Biochemist: Which surface of MspA, from Mycobacteroides, does this 71-residue minibinder cover?

The target sequence is: MGRNMPELPSLRTRPIQLTGRSETISVTDITYFDGTQYQRAEHVSLPWTTEVHVGDLTGNGHTTNRAEVRANWPIEPGSCGSVTTRIHYQGKVLIENTRDKGEVGCATSTFSFHWG

The starting binder is: VEELPMNKKKRRLAEKFARFVRSLDPNWRPQRAVALRDGKTLIFVFSRTNPKTGDVEAVLVPVPEKALLLQ

Backbone model:
């Protein structure tokens, strides 16, 4: 058989969750990829979440697809705060990043192999 | 979210993928394996920090658990 993986449920119908959270920063701008184009939400309250339908993150059909989220906020003198962005799939955190310098982001892509 | 424990077979498979992924860019590092809800698929996660932006970038390699039997 030339197939390298069992058929998975349609990944395109299962959402990717993007999040931004902070214990101290209450408002950021958010830039994210919605599966088709980049979107920007200005002055959003944290915690922030959205669901997007990106391409097949499991690599079925030899495509590489992208999930991405970034937060930006002003740095004020005497303020120390960090923001965490995360990308989730099926309730699991795939990747996260925490930074305290006014910008933080995460991105994923998929690389598929053929399994014999 | 908790990772599933990595046994020796999963670690050896992850090391094989790490060598391939590092051949594309030596800065990729293995991070974790995440089991999907179907109980039959693992996603190996490799990551790097983009030095220009500080973003964490990941490459996801989905693997059927049957592939562990080929070790």
């Amino acid at each position: 058989m030339g197939r390298n993986m069992p058929e998975l449920p349609s990944l395109r119908t299962r959402p990717i969750q993007l999040t931004g959270r902070s214990e101290t920063i209450s408002v950021t701008d958010i830039t994210y990829f919605d599966g088709t184009q980049y979107q920007r939400a200005e002055h959003v309250s944290l915690p922030w979440t959205t669901e997007v339908h990106v391409g097949d993150l499991t690599g079925n059909g030899h495509t590489t697809n992208r999930a991405e989220v970034r937060a930006n906020w002003p740095i004020e003198p005497g303020s120390c705060g960090s923001v965490t962005t995360r990308i989730h799939y099926q309730g699991k955190v795939l990747i996260e990043n925490t930074r305290d310098k006014g910008e933080v982001g995460c991105a994923t892509s998929t690389f598929s192999f053929h399994w014999g | 979210v908790e990772e599933l424990p990595m046994n020796k077979k999963k670690r050896r498979l992850a090391e094989k993928f790490a060598r391939f992924v590092r051949s594309l860019d030596p800065n990729w590092r293995p991070q974790r394996a995440v089991a999907l809800r179907d109980g039959k698929t693992l996603i190996f996660v490799f990551s790097r920090t983009n030095p220009k932006t500080g973003d964490v970038e990941a490459v996801l390699v989905p693997v059927p658990e049957k592939a562990l039997l080929l070790q």

Structural biologist: Mainly an exposed strand edge and its surroundings. The binder's third strand pairs with the target from Gly105 to Phe111, its first helix covers the target's Phe111, Phe113 and Trp115, and its first strand lies by the target's Tyr89, Gln90 and Lys92. All structures and outcomes here are computational predictions, judged at the interface, rather than measurements.

Biochemist: What does Leu36→Ala do in the binder's first strand?

Structural biologist: Leu36 rests against the target's Tyr89 and Gln90. The variant underperforms the starting design in silico. Alanine only grazes Tyr89, and binder Arg32 loses its hydrogen bond to the backbone of target Leu94. A methyl group is probably too small here, and the start remains our reference.

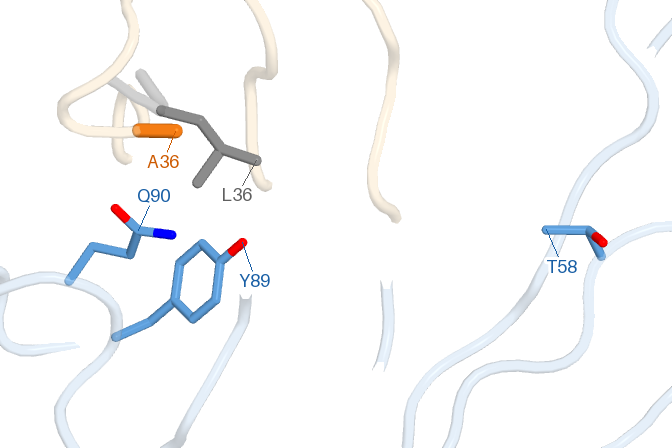
Leu36→Ala beside target Tyr89 and Gln90, with the old side chain gray, the new one orange and target residues blue. Here and below, any dashes link polar atoms that lie close in one sampled model; the text goes by what most predictions agree on, which may be fewer bonds.

Biochemist: And Asp38→Glu, in the same strand?

Structural biologist: Asp38 has no consistent contact with the target. This variant is more likely to bind, by the model, and becomes the reference. Glutamate forms a salt bridge with target Arg14, hydrogen-bonds to Tyr89 and Gln90, and leans on Tyr89. Its extra methylene apparently brings the same charge within reach of these partners.

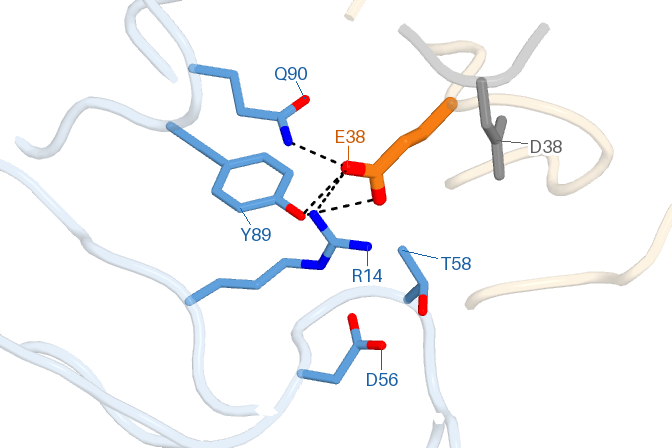
Asp38→Glu near target Arg14, Tyr89 and Gln90, with the old binder laid onto the new pose.

Biochemist: How does Glu3→Trp + Val56→Ala fare?

Structural biologist: Glu3, in the binder's opening loop, makes a salt bridge with target Lys92. Val56, in the third strand, touches target Ile95, Glu96 and Asn97. The pair outperforms the reference in silico, and both replacements carry forward. Tryptophan lies against Lys92 without the salt bridge, while alanine gives up Glu96 but keeps the backbone bonds to Gly105 and Ala107. A smaller residue may ease strand pairing, though neither replacement can be credited separately.

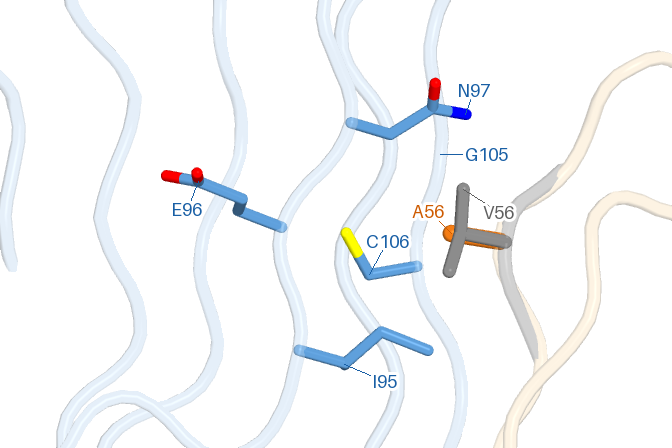
Val56→Ala beside target Ile95, Glu96, Asn97 and Gly105.

Biochemist: What about Leu36→Asp + Thr41→Leu?

Structural biologist: Leu36 now touches target Lys92, and Thr41, in the second strand, touches target Thr58. By the model, the variant is about as likely to bind as the reference, which stays. Asp36 meets Tyr89, Leu41 meets Leu57 and Thr58, and the first strand gains backbone bonds to Gln90 and Lys92. Binder Glu38 loses its salt bridge, however, so gains and losses may cancel.

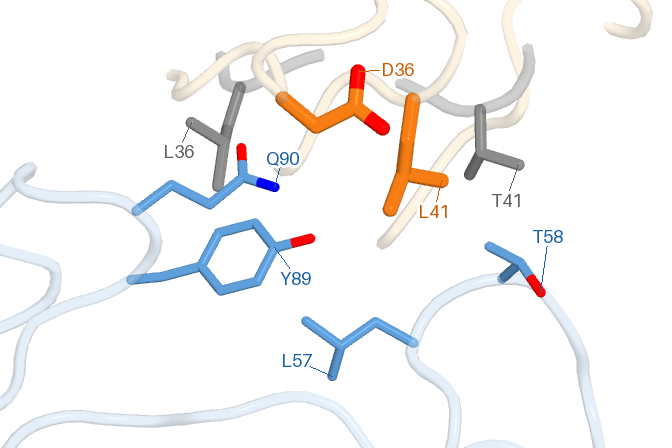
Leu36→Asp + Thr41→Leu near target Leu57, Thr58, Tyr89 and Gln90, with the old binder superimposed on the new pose.

Biochemist: What happens with Pro62→Met in the third strand?

Structural biologist: Pro62 sits against the target's Thr58, Gly59 and Thr110. In silico, methionine outperforms it, giving a new reference. Met62 contacts Arg14, Thr110 and Ser112 and makes backbone hydrogen bonds with Phe111 and Phe113. Proline has no amide hydrogen to donate, so the replacement probably helps both by extending the strand pairing and by adding a long, flexible side chain.

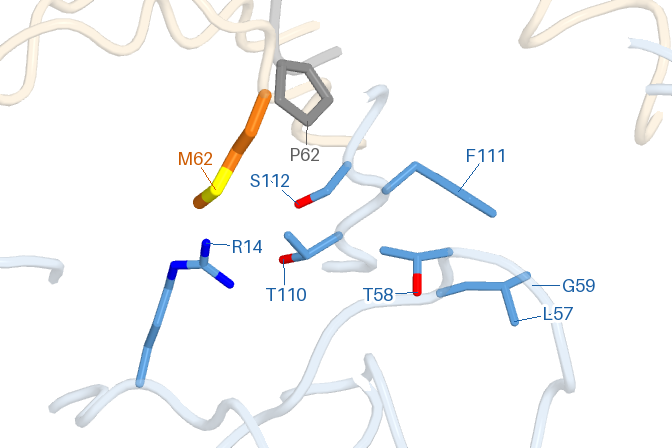
Pro62→Met among target Arg14, Thr110, Phe111 and Ser112.

Biochemist: Suppose we take Leu36→Asp alone on that reference.

Structural biologist: Leu36 is still against target Lys92. The variant is much less likely to bind, by the model. Aspartate finds no stable partner, and binder Glu38 loses its hold on Tyr89. A short, charged side chain seems a poor substitute for leucine's nonpolar bulk in this background.

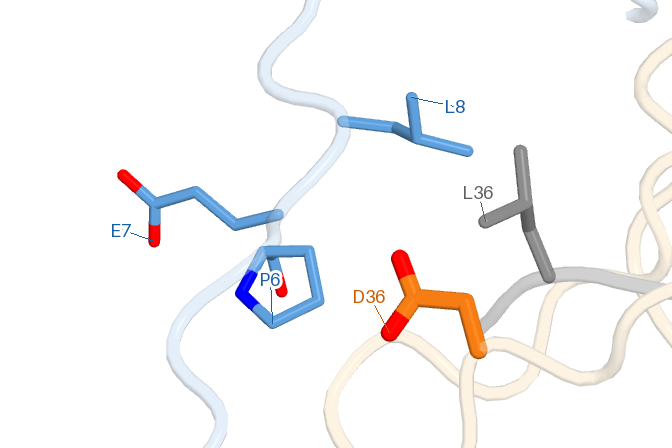
Leu36→Asp with target Pro6, Glu7 and Leu8, the old binder overlaid on the new pose.

Biochemist: And Ala56→Thr?

Structural biologist: Ala56 touches target Asn97 and pairs with Gly105 and Ala107. Threonine underperforms in silico, so alanine stays. The pairing survives, and threonine adds contact with Ile95 and a hydrogen bond to Glu96's backbone, but binder Leu60 loses target Leu94. A branched side chain here may disturb how the rest of the strand settles.

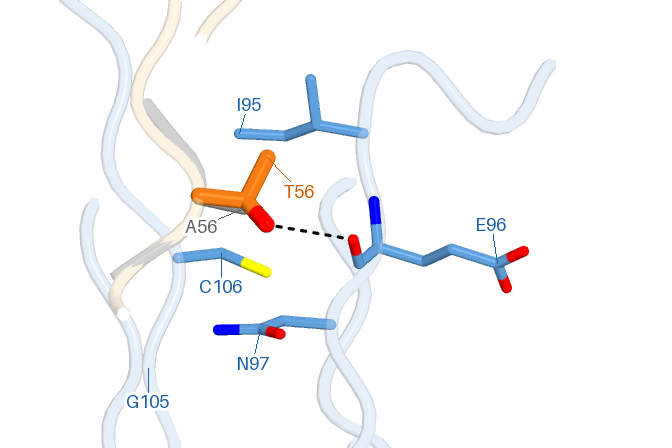
Ala56→Thr beside target Ile95, Glu96 and Asn97.

Biochemist: What does Glu2→Leu do in the opening loop?

Structural biologist: Glu2 just brushes target Lys92. The model makes this variant less likely to bind, and it is dropped. Leucine has no lasting target contact, while binder Lys66 and Leu70 gain contact with Trp115. Losing a negative charge near the lysine might matter, but the contacts don't really explain the result.

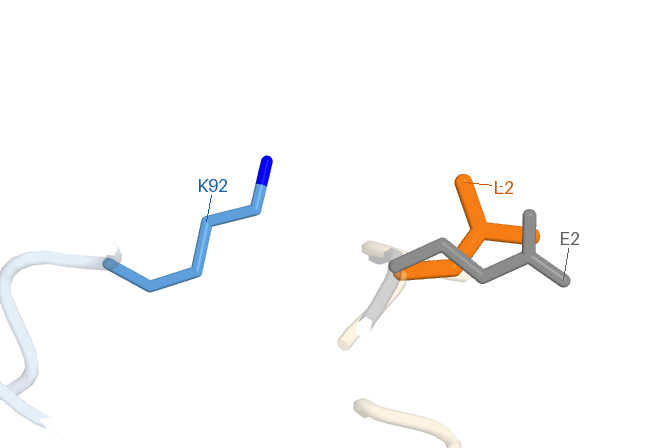
Glu2→Leu near target Lys92.

Biochemist: How about Leu36→Asp + Val45→Ile?

Structural biologist: Leu36 contacts target Lys92, and Val45, in the second strand, hardly reaches target Leu94. Together the replacements underperform badly in silico. Ile45 does meet Leu94, and Asp36 engages Arg14, Tyr89 and Gln90, but binder Glu38 loses its hydrogen bond to Tyr89 and Trp3 leaves Lys92. The two acids may compete for one site. Asp36 alone already carries a large penalty, so isoleucine's share is unclear.

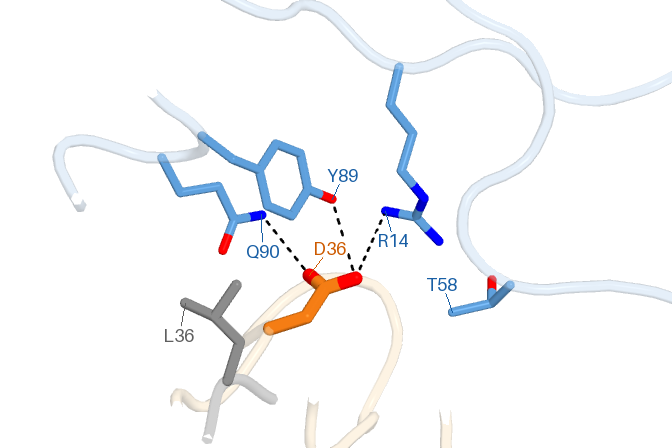
Leu36→Asp near target Arg14, Tyr89 and Gln90, with the old binder laid onto the new pose.

Biochemist: What comes of Leu60→Ile in the third strand?

Structural biologist: Leu60 nestles against target Leu94, Thr108 and Thr110, with backbone bonds to Ser109 and Phe111. With isoleucine the design is less likely to bind, by the model, so leucine is kept. The backbone bonds and both threonine contacts remain, but Leu94 is lost. Branching closer to the backbone probably spoils that reach.

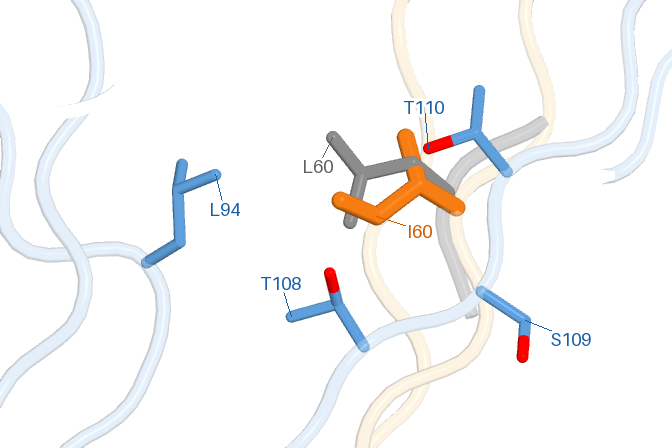
Leu60→Ile among target Leu94, Thr108 and Thr110.

Biochemist: And Leu36→Asp + Met62→Pro?

Structural biologist: Leu36 touches target Lys92, while Met62 contacts Arg14, Thr110 and Ser112 and pairs with Phe111 and Phe113. The reference far outperforms this variant in silico. The binder shifts, and proline touches only Thr58 and Thr110, without those backbone bonds. Asp36 again engages Arg14, Tyr89 and Gln90. Both replacements probably contribute, given the separate comparisons at each position.

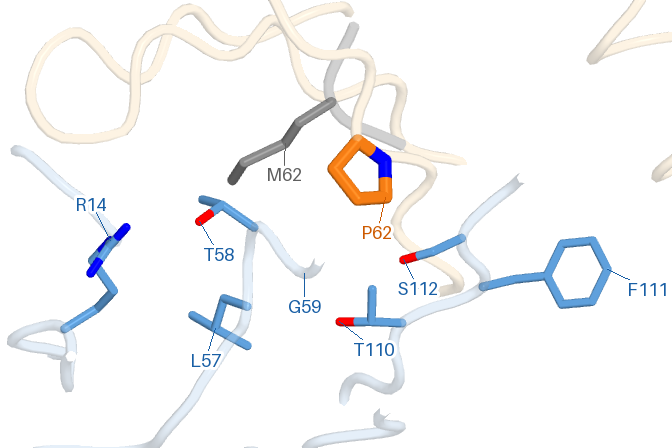
Met62→Pro near target Arg14, Thr58, Thr110 and Phe111.

Biochemist: What does Met62→Val give?

Structural biologist: Met62 has the same contacts with target Arg14, Thr110 and Ser112. By the model, the valine variant is far less likely to bind. It retains backbone bonding to Phe111 but loses Phe113 and all three side-chain partners. An amide hydrogen alone seems insufficient, and methionine's length probably matters too.

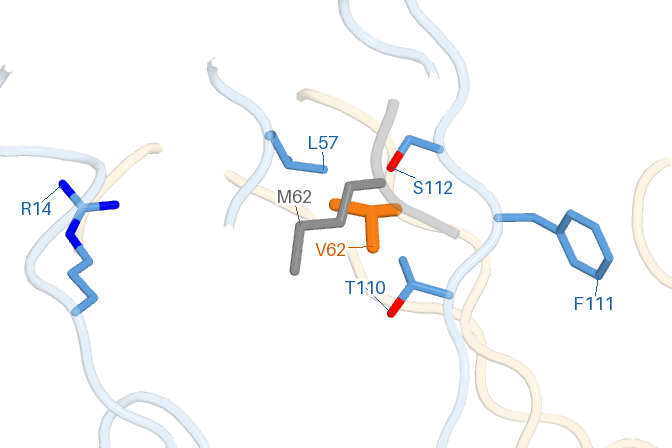
Met62→Val near target Arg14, Thr110, Phe111 and Ser112.

Biochemist: How does Leu60→Tyr compare?

Structural biologist: Leu60 fits between target Leu94, Thr108 and Thr110. Tyrosine underperforms by a wide margin in silico. It keeps Leu94, Thr110 and the backbone bonds but loses Thr108. Binder Phe20 also parts from Phe111, and Met62 from Thr110. The ring may be too bulky, so this site seems sensitive to both size and shape.

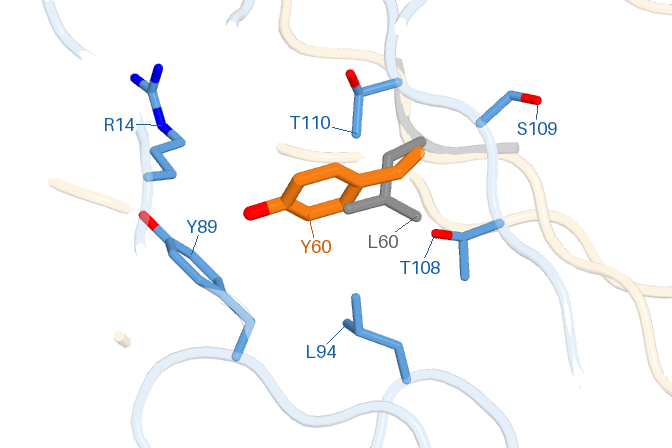
Leu60→Tyr among target Leu94, Thr108 and Thr110.

Biochemist: And Ala58→Leu, on the same strand?

Structural biologist: Ala58 touches target Ile95 and pairs with Ala107 and Ser109. This replacement leaves the design much less likely to bind, by the model. The prediction settles on no reliable arrangement, so there are no new contacts to interpret. Leucine plausibly lacks room where the strands meet.

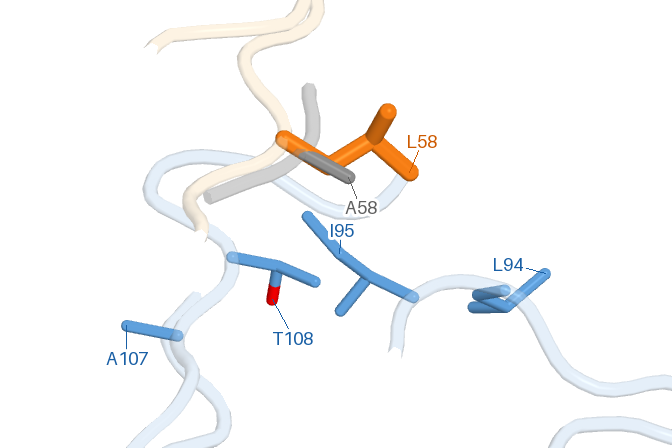
Ala58→Leu with target Leu94, Ile95, Ala107 and Thr108.

Biochemist: What about Thr41→Leu + Val45→Ile?

Structural biologist: In this reference, Thr41 has no regular target contact and Val45 only skims target Leu94. In silico, the pair underperforms heavily. Leu41 finds no partner and Ile45 meets Leu94, while binder Val1, Trp3 and Phe20 lose Gln90, Lys92 and Phe111, respectively. Added bulk may unsettle the binder's own packing, but neither replacement can be singled out.

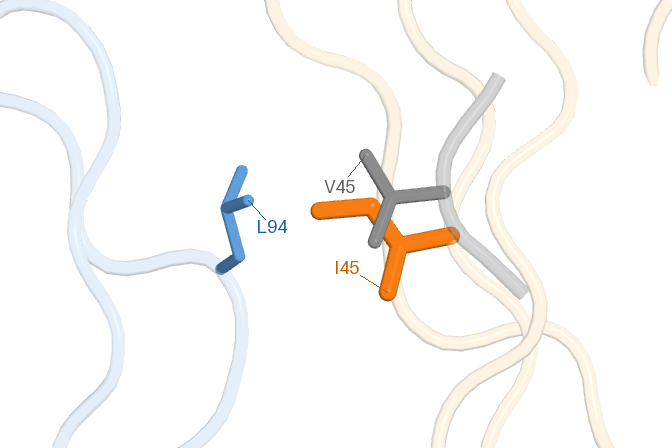
Val45→Ile beside target Leu94.

Biochemist: What does Phe17→Ile do in the first helix?

Structural biologist: Phe17 lies against target Phe113 and Trp115. The variant is less likely to bind, by the model, and the reference stands. Isoleucine keeps only Trp115, and the binder shifts, with its Phe20 moving from Phe111 to Trp115. A broad ring probably bridges the target's aromatic residues better.

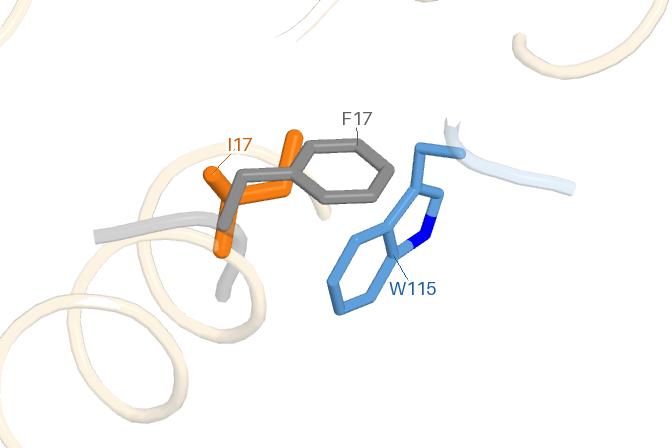
Phe17→Ile beside target Trp115, with the old binder superimposed on the new pose.

Biochemist: Which design is best overall?

Structural biologist: The one carrying Glu3→Trp + Asp38→Glu + Val56→Ala + Pro62→Met. It far outperforms the start in silico, and its interface is predicted with confidence.

Its sequence is: VEWLPMNKKKRRLAEKFARFVRSLDPNWRPQRAVALREGKTLIFVFSRTNPKTGDAEAVLVMVPEKALLLQ

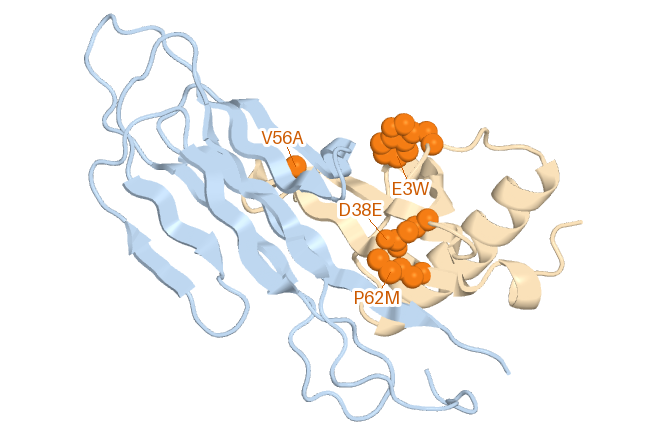
The whole final complex, with the target pale blue, the binder pale orange and side chains that differ from the start as orange spheres.

Biochemist: So what does this target want from a binder?

Structural biologist: The predictions favor a strand paired along target Gly105 to Phe113 through binder positions 56, 58, 60 and 62. They prefer small alanines at 56 and 58, leucine at 60 to reach target Leu94, and a long methionine at 62 against Arg14, Thr110 and Ser112. Alongside, they favor an aromatic ring at 17 over target Phe113 and Trp115, glutamate at 38 for Tyr89 and Gln90, and leucine at 36 by Lys92. Glu2 is worth keeping, while Trp3 has support only together with Ala56.

They argue against extra bulk at 56 or 58, isoleucine or tyrosine at 60, proline or valine at 62, alanine or aspartate at 36, and enlarging 41 and 45 together. A new local contact is no guarantee of better predicted binding when contacts elsewhere are lost.